How do you grip a surface where hydrophobic side chains lie among lysines, an arginine and aspartates, beside a loop with exposed backbone? A binder has to cover the greasy parts without leaving polar groups stripped of water and unpaired. That is the problem at this site on acyl-CoA-binding protein-like isoform X1 from Nicrophorus vespilloides.

Target sequence: MTTLEARFDAACSLAKTFVIRPPDSQLLEIYSLYKQATIGDVDKSGKMNDPIAKAKWEAWNKKKGMSKEDAKKKYVSIIEEMAKAQK

Starting 92-residue minibinder: SRRRRLRRLLRREVRRFVRRLKRLGRRYEDALINEFYVAAARLARENGVDIIDEDLAEVGRDARRNLIEAGYGPEEASIIAFRLGLSLTPLN

Here is the predicted structure of the unmutated complex.
């Protein structure tokens, strides 16, 4: 397991412990970076009936082209910064 | 099933959110969403069930329905319901 992979796994676990929810402005960013980091580019059409599903798809689609490595780095950075606010 | 139980409990928490938002007013919206998030996190943990994409969608739909029933306008209800459903993203 690489150092980045270990930090990414730790950040994912850390995010599940948040008792103060992240600001609305960052919820879609966190989601999109996670999907880009774990799956990569979105491969489904954006035809969604549900507004939340559509917003999540749109956020993920904006990350298209970002490498999994870069997405993991950005995810770790955001989660670690949010963790400071939990204290 | 545990998923069905979780969804039932989340619907109860949505109703509690709407009642309290109506009683206390929109200035309390952020705090009430946070309380909903904390309750949802606890319920998922206690029931051994992960939050999945459909749970967020169900919360949003249920919240919108309850908000309209409580007298919120359709656009206002849609905005609040979206925030409530999306609030579960960190558990997803």
């Amino acid at each position: 397991m690489t150092t980045l992979e270990a930090r990414f796994d730790a950040a994912c676990s850390l995010a599940k412990t948040f008792v103060i929810r992240p600001p609305d402005s960052q919820l879609l960013e966190i989601y999109s970076l996670y999907k880009q980091a774990t799956i990569g580019d979105v491969d489904k059409s954006g035809k969604m009936n549900d507004p939340i599903a559509k917003a999540k798809w749109e956020a993920w689609n904006k990350k298209k082209g970002m490498s999994k490595e870069d997405a993991k780095k950005k995810y770790v950075s955001i989660i670690e910064e949010m963790a400071k606010a939990q204290k | 099933s545990r998923r069905r139980r979780l969804r039932r409990l989340l619907r109860r928490e949505v109703r509690r959110f709407v009642r309290r938002l109506k009683r206390l007013g929109r200035r309390y919206e952020d705090a009430l969403i946070n309380e909903f998030y904390v309750a949802a996190a606890r319920l998922a943990r206690e029931n051994g069930v992960d939050i999945i994409d459909e749970d967020l969608a169900e919360v949003g739909r249920d919240a919108r329905r309850n908000l309209i029933e409580a007298g919120y306008g359709p656009e206002e209800a849609s905005i609040i319901a979206f925030r409530l459903g999306l609030s579960l993203t960190p558990l997803n």

All structures and outcomes here are computed predictions, and real binding may differ. Every substitution is in the binder, and each mutant is built on and compared with the best design so far.

First comes Tyr37His + Phe82Leu. Tyr37, in helix 2, lies against target Phe18 and Arg21 and hydrogen-bonds to the former's backbone. Phe82, in helix 4, covers target Pro51, Ile52 and Ala55. The predicted outcome is a large loss of binding. No reliable complex emerges, perhaps because hydrophobic surface shrinks at separate patches at once.

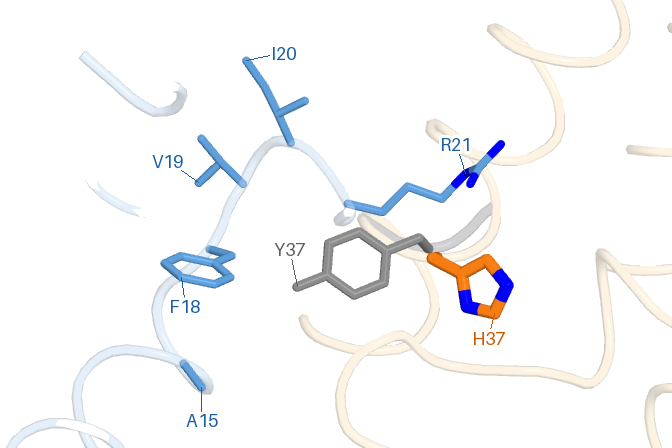
Tyr37His laid onto the earlier pose, with the old side chain gray, the new one orange, and target Ala15 and Phe18 through Arg21 blue. Dashes in these pictures mark polar contacts in a single prediction; the text goes by what most predictions agree on, which may be fewer bonds.

Leu56Lys + Leu86Phe changes a helix 3 leucine touching target Ile52 and a helix 4 leucine touching target Leu27 and Leu28. Modelled affinity stands far below that of the start. The binder cannot be placed with confidence; either charge beside a greasy residue or extra bulk could be responsible.

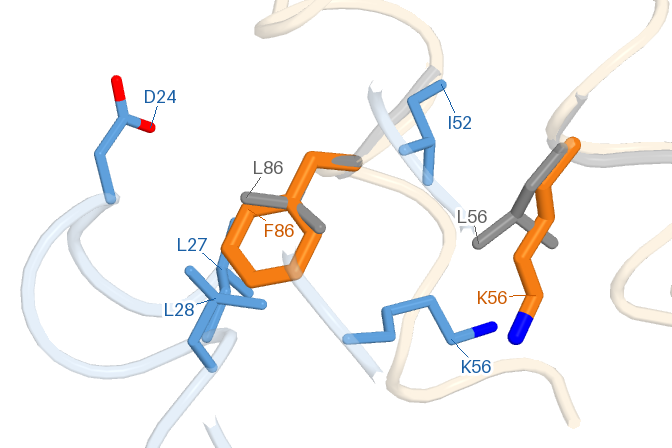
Leu56Lys + Leu86Phe laid onto the earlier pose, near target Leu27, Leu28, Ile52 and Lys56.

In Asp53His + Ser87Asp, the original helix 3 aspartate forms a salt bridge with target Lys56, while the helix 4 serine grazes target Arg21 and Leu27. The prediction on this target is severe impairment. There is no dependable pose to inspect, though losing the bridge is a plausible contributor.

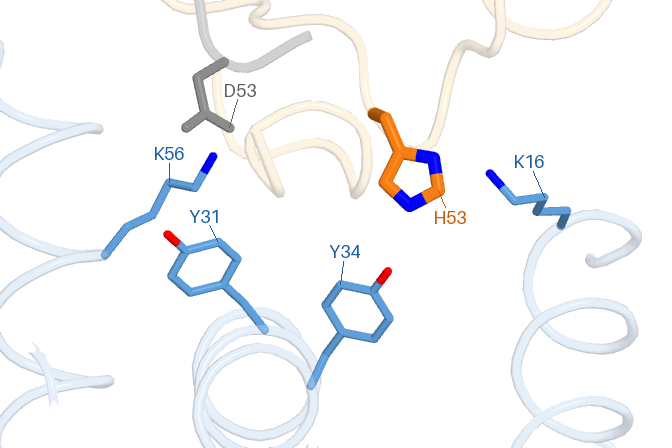
Asp53His laid onto the earlier pose, with target Lys16, Tyr31, Tyr34 and Lys56.

Next is Asp30Trp + Arg83Asn. Asp30, in helix 2, only brushes target Arg21. Arg83, in helix 4, sits near that same positive charge but pairs with target Asp24. The mutant is predicted to be highly unfavorable for binding. Its placement is uncertain, so any relief of charge repulsion apparently fails to offset the other changes.

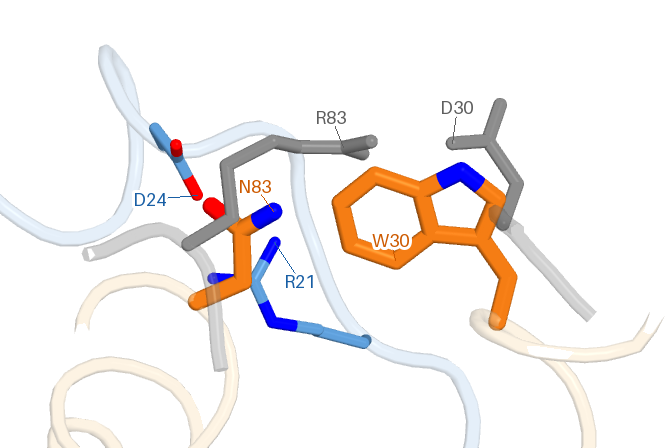
Asp30Trp + Arg83Asn with target Arg21 and Asp24.

Ala57Ser + Arg61Trp alters helix 3, where the alanine just reaches target Asp50 and the arginine forms a salt bridge with it. Relative to the start, computed binding is essentially unchanged. Ser57 hydrogen-bonds to that aspartate and Trp61 rests on target Asp50 and Pro51, while binder Leu56 leaves target Ile52. Gains and losses seem to cancel, and the starting design stays.

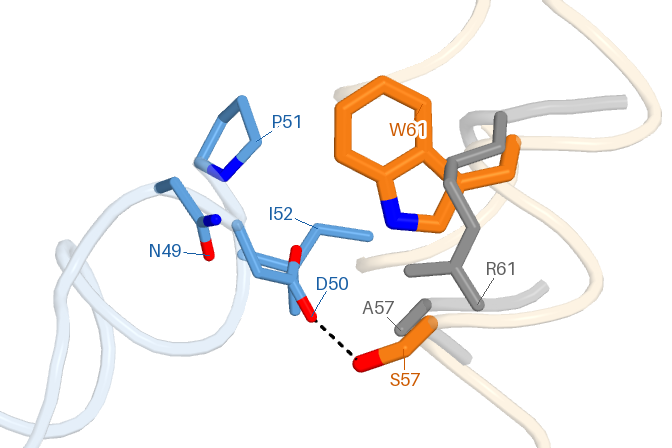
Ala57Ser + Arg61Trp beside target Asn49 through Ile52.

Asn34Tyr + Val38Ile is in helix 2, where Asn34 hydrogen-bonds to the backbone of target Arg21 and Val38 skims target Val19. The expected outcome is no real change in binding, and neither substitution is kept. Tyr34 instead lies on target Val19 and bonds to its backbone, plausibly an even trade. Ile38 finds no lasting contact, and binder Tyr37 loses its hydrogen bond.

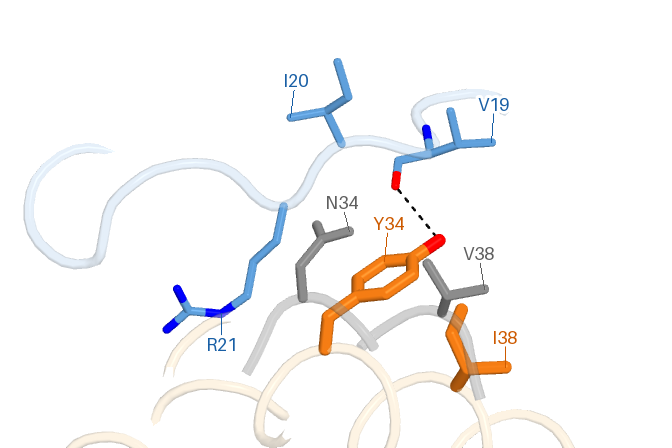
Asn34Tyr + Val38Ile with target Val19, Ile20 and Arg21.

Asn34Gln + Tyr37Phe lengthens the amide bonded to target Arg21's backbone and removes the hydroxyl from the ring lying on target Phe18 and Arg21. Predicted affinity stands far above that of the start, making this the best design so far. Gln34 bonds to the backbone of target Val19 and Arg21, and Phe37 contacts the whole target stretch from Phe18 to Pro22. Without a hydroxyl to satisfy, the ring may settle more snugly, although this mutant cannot separate the substitutions. Binder Asp50 and Asp53 also gain salt bridges to target Lys16 and Lys35, respectively, while binder Leu56 and Asn92 loosen their contacts.

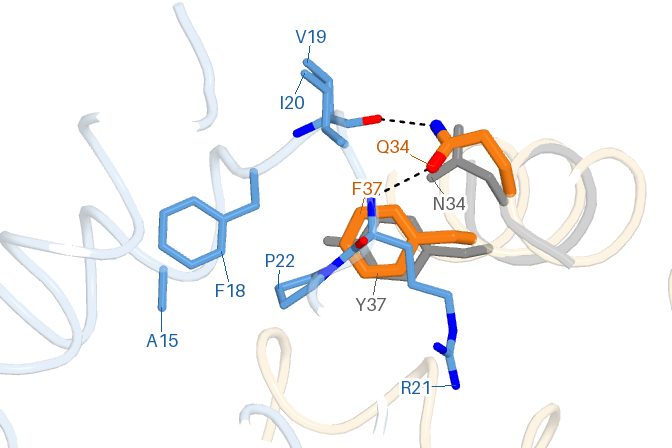
Asn34Gln + Tyr37Phe with target Ala15 and Phe18 through Pro22.

On that background, Gln34Met + Ala57Lys replaces the backbone-bonding amide and the alanine near target Asp50. The prediction here is impaired binding. Met34 merely grazes target Arg21, Lys57 has no steady partner, and binder Phe37 slips off target Pro22. Methionine's inability to replace the amide's hydrogen bonds is a likely factor.

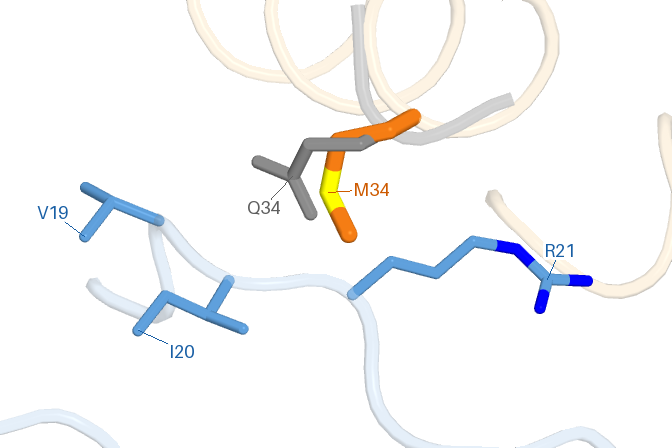
Gln34Met beside target Val19, Ile20 and Arg21.

Phe37Tyr + Ser87Met changes the ring spanning the target loop and a serine that now hydrogen-bonds to target Arg21. The pair is modelled as strongly unfavorable for binding. Tyr37 no longer covers target Phe18 or Ile20, and Met87 hardly reaches target Leu27. Helix 4 contacts rearrange, with binder Leu88 engaging and binder Thr89 leaving target Tyr31, which suggests the larger side chains are hard to accommodate.

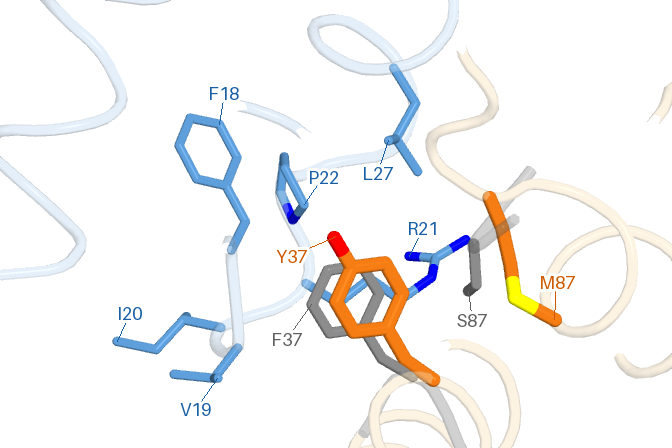
Phe37Tyr + Ser87Met with target Phe18 through Pro22 and Leu27.

Leu86Val + Ser87Val replaces that serine again, along with the leucine lying across target Asp24, Leu27 and Leu28. Relative to the best design so far, predicted binding deteriorates sharply, and no trustworthy pose remains. Valine has less reach than leucine and lacks serine's hydroxyl, and neighboring beta-branched residues may also strain the helix.

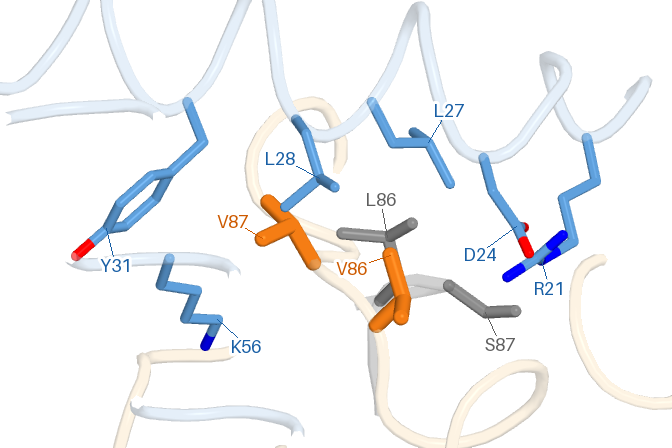
Leu86Val + Ser87Val with target Arg21, Asp24, Leu27 and Leu28.

Gln34Arg + Leu91Lys puts positive charges in place of the loop-bonding amide and a helix 4 leucine resting on target Lys16. The computed outcome is a loss of binding. The binder shifts: Arg34 leans on target Arg21 without the backbone bonds, Lys91 brushes target Tyr34, and binder Phe37 loses target Phe18 through Ile20. Repulsion from the target's basic residues could drive the move.

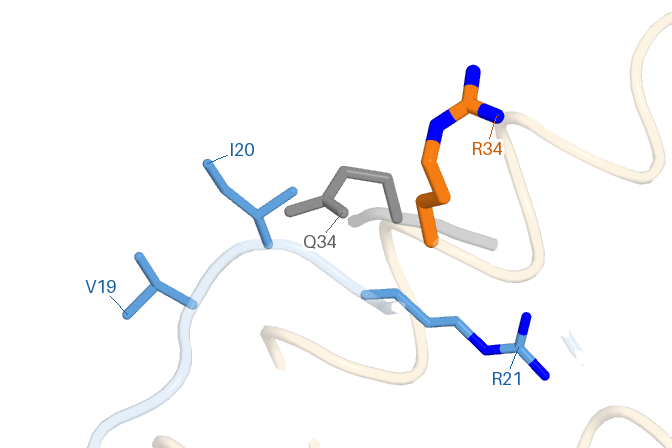
Gln34Arg near target Val19, Ile20 and Arg21.

Gln34Asn + Leu56Ile shortens the same amide and reshapes a leucine that now only skims target Ile52 and Lys56. Expected affinity stands above that of the best design so far, so both substitutions carry forward. Asn34 keeps the backbone bonds to target Val19 and Arg21, and Ile56 remains marginal, so their own contacts do not explain the gain. The fit may improve indirectly, since binder Asp53 adds a hydrogen bond to target Tyr31 and binder Pro90 reaches target Ile30.

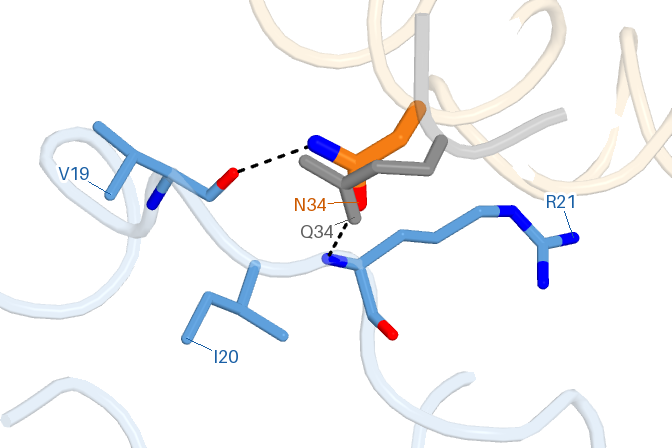
Gln34Asn with target Val19, Ile20 and Arg21.

Asn34Glu + Phe37Tyr changes both the amide and the ring holding the target loop. The forecast on this target is major impairment. Glu34 keeps the backbone bond to target Arg21 but not Val19, and Tyr37 bonds to target Phe18 but leaves Pro22. Binder Asp53 also loses target Tyr31 and Lys56. A carboxylate cannot donate hydrogen bonds as an amide does, and the hydroxyl may reposition the ring; either could matter.

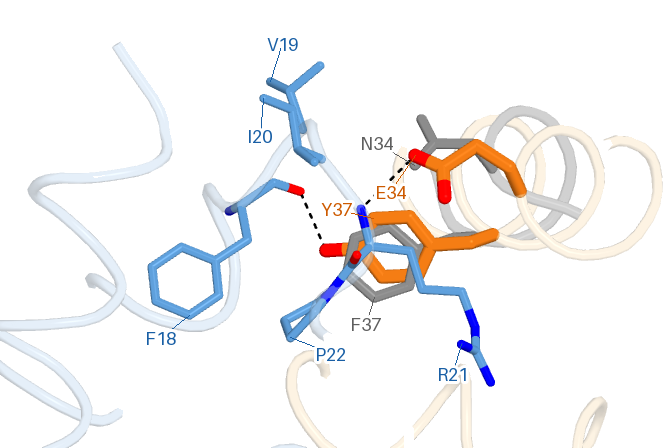
Asn34Glu + Phe37Tyr along target Phe18 through Pro22.

In Arg83Lys + Ser87Pro, both original residues hydrogen-bond to target Arg21, the arginine through its backbone. The mutant is predicted to be very unfavorable for binding. No convincing complex forms in the model. Proline disrupting helix 4 is a natural suspect, but the lysine cannot be cleared.

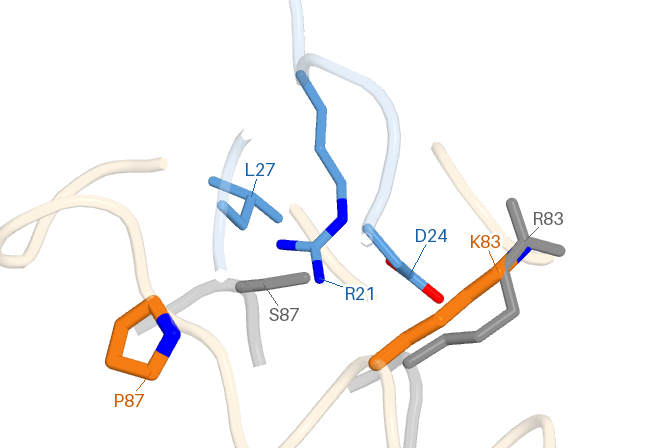
Arg83Lys + Ser87Pro with target Arg21, Asp24 and Leu27.

Leu86Phe + Ser87Lys enlarges the leucine on target Asp24, Leu27 and Leu28 and the serine bonded to target Arg21. Against the best design so far, modelled binding deteriorates greatly. Phe86 keeps the same neighbors, while Lys87 lies against that arginine without a hydrogen bond, and binder Phe37 loses target Ile20 and Pro22. Crowding or like charges may be prying the loop away.

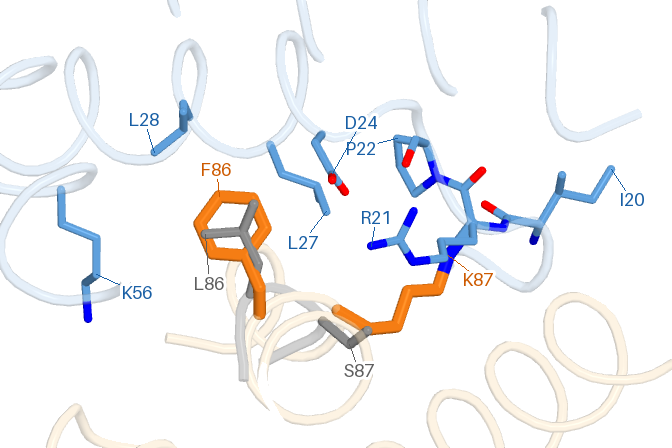
Leu86Phe + Ser87Lys among target Arg21, Pro22, Asp24, Leu27 and Leu28.

Phe37Met + Asp50Glu swaps the ring covering target Phe18 through Pro22 and lengthens the binder loop acid paired with target Lys16. The predicted outcome is no real change in binding, and the pair is not adopted. Glu50 preserves the bridge and Met37 contacts target Phe18, Ile20 and Arg21. Binder Asn34 and Ser87 give up some hydrogen bonding, but packing grows elsewhere. A flexible nonpolar side chain seems able to stand in for the ring.

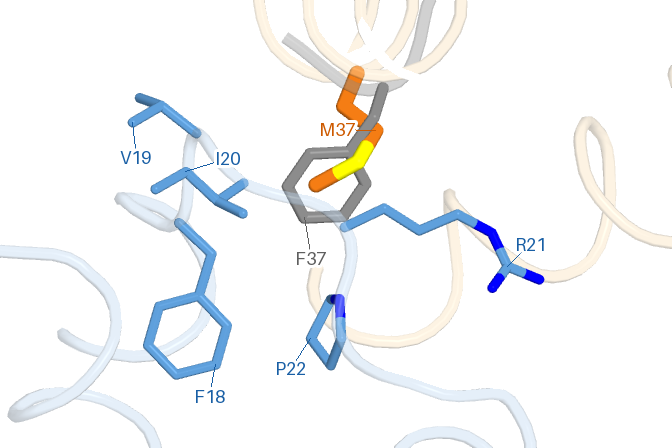
Phe37Met along target Phe18 through Pro22.

Asp53Trp + Pro90Asn replaces the acid engaging target Tyr31, Lys35 and Lys56 and the helix 4 proline nestled against target Ala15, Leu27 and Ile30. Computed affinity stands below that of the best design so far. Trp53 rests on target Asp50, Ile52 and Ala53, and Asn90 bonds to target Ala15's backbone. These contacts probably do not repay the lost packing and salt bridges, including the one from binder Asp50 to target Lys16.

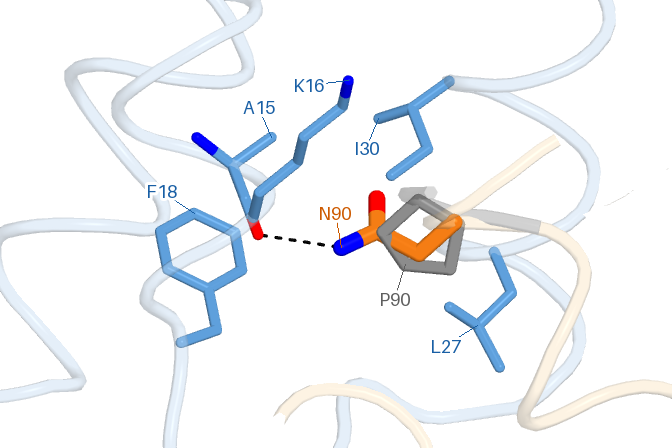
Pro90Asn with target Ala15, Lys16, Phe18, Leu27 and Ile30.

Asp50Gln + Asn92Tyr neutralizes the partner of target Lys16 and enlarges the terminal residue, which lightly touches target Tyr31, Tyr34 and Lys35. The prediction is a probable wash, so neither is kept. Gln50 has no stable contact, and binder Asp53 loses target Tyr31 and Lys35, but Tyr92 settles on target Cys12, Ala15 and Lys16, which may compensate.

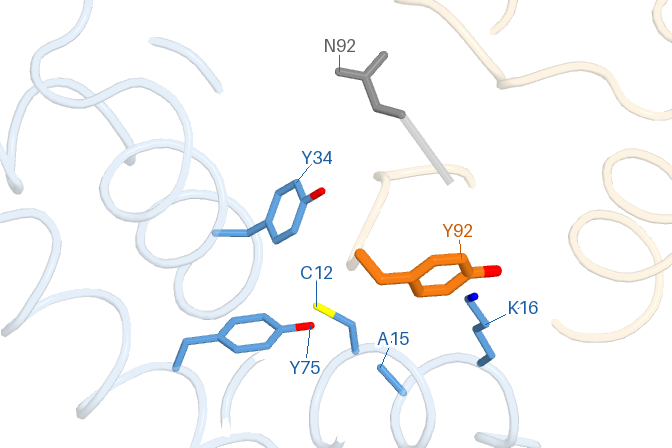
Asn92Tyr with the old binder laid onto the new pose, near target Cys12, Ala15, Lys16, Tyr34 and Tyr75.

The best design overall is the Gln34Asn + Leu56Ile mutant. Because position 34 returns to asparagine, it differs from the start only by Tyr37Phe + Leu56Ile. It is predicted to bind far better than the start, with a confidently modelled interface.

Final sequence: SRRRRLRRLLRREVRRFVRRLKRLGRRYEDALINEFFVAAARLARENGVDIIDEDIAEVGRDARRNLIEAGYGPEEASIIAFRLGLSLTPLN

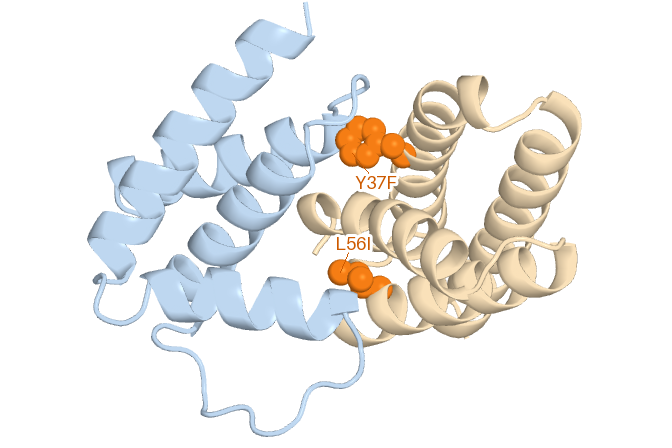
The final complex, with the target pale blue, the binder pale orange, and binder Phe37 and Ile56 as orange spheres.

For the target's Phe18 to Pro22 loop, the predictions favor a nonpolar side chain at binder position 37, phenylalanine or possibly methionine, and a neutral backbone-bonding residue such as asparagine at 34. Along helix 4, they favor keeping Phe82, Leu86, Thr89 and Pro90 on the target's hydrophobic surfaces, with Arg83 and a small serine at 87 bonding to target Arg21. They also favor aspartate at binder position 53, facing target Tyr31, Lys35 and Lys56, and isoleucine at binder position 56, while the binder's acid at 50 looks more negotiable.

Since the substitutions come in pairs, individual blame is tentative. Still, the predictions argue against replacing binder Ser87, Leu86 or Asp53, restoring tyrosine at 37, or putting a charged residue or methionine at 34.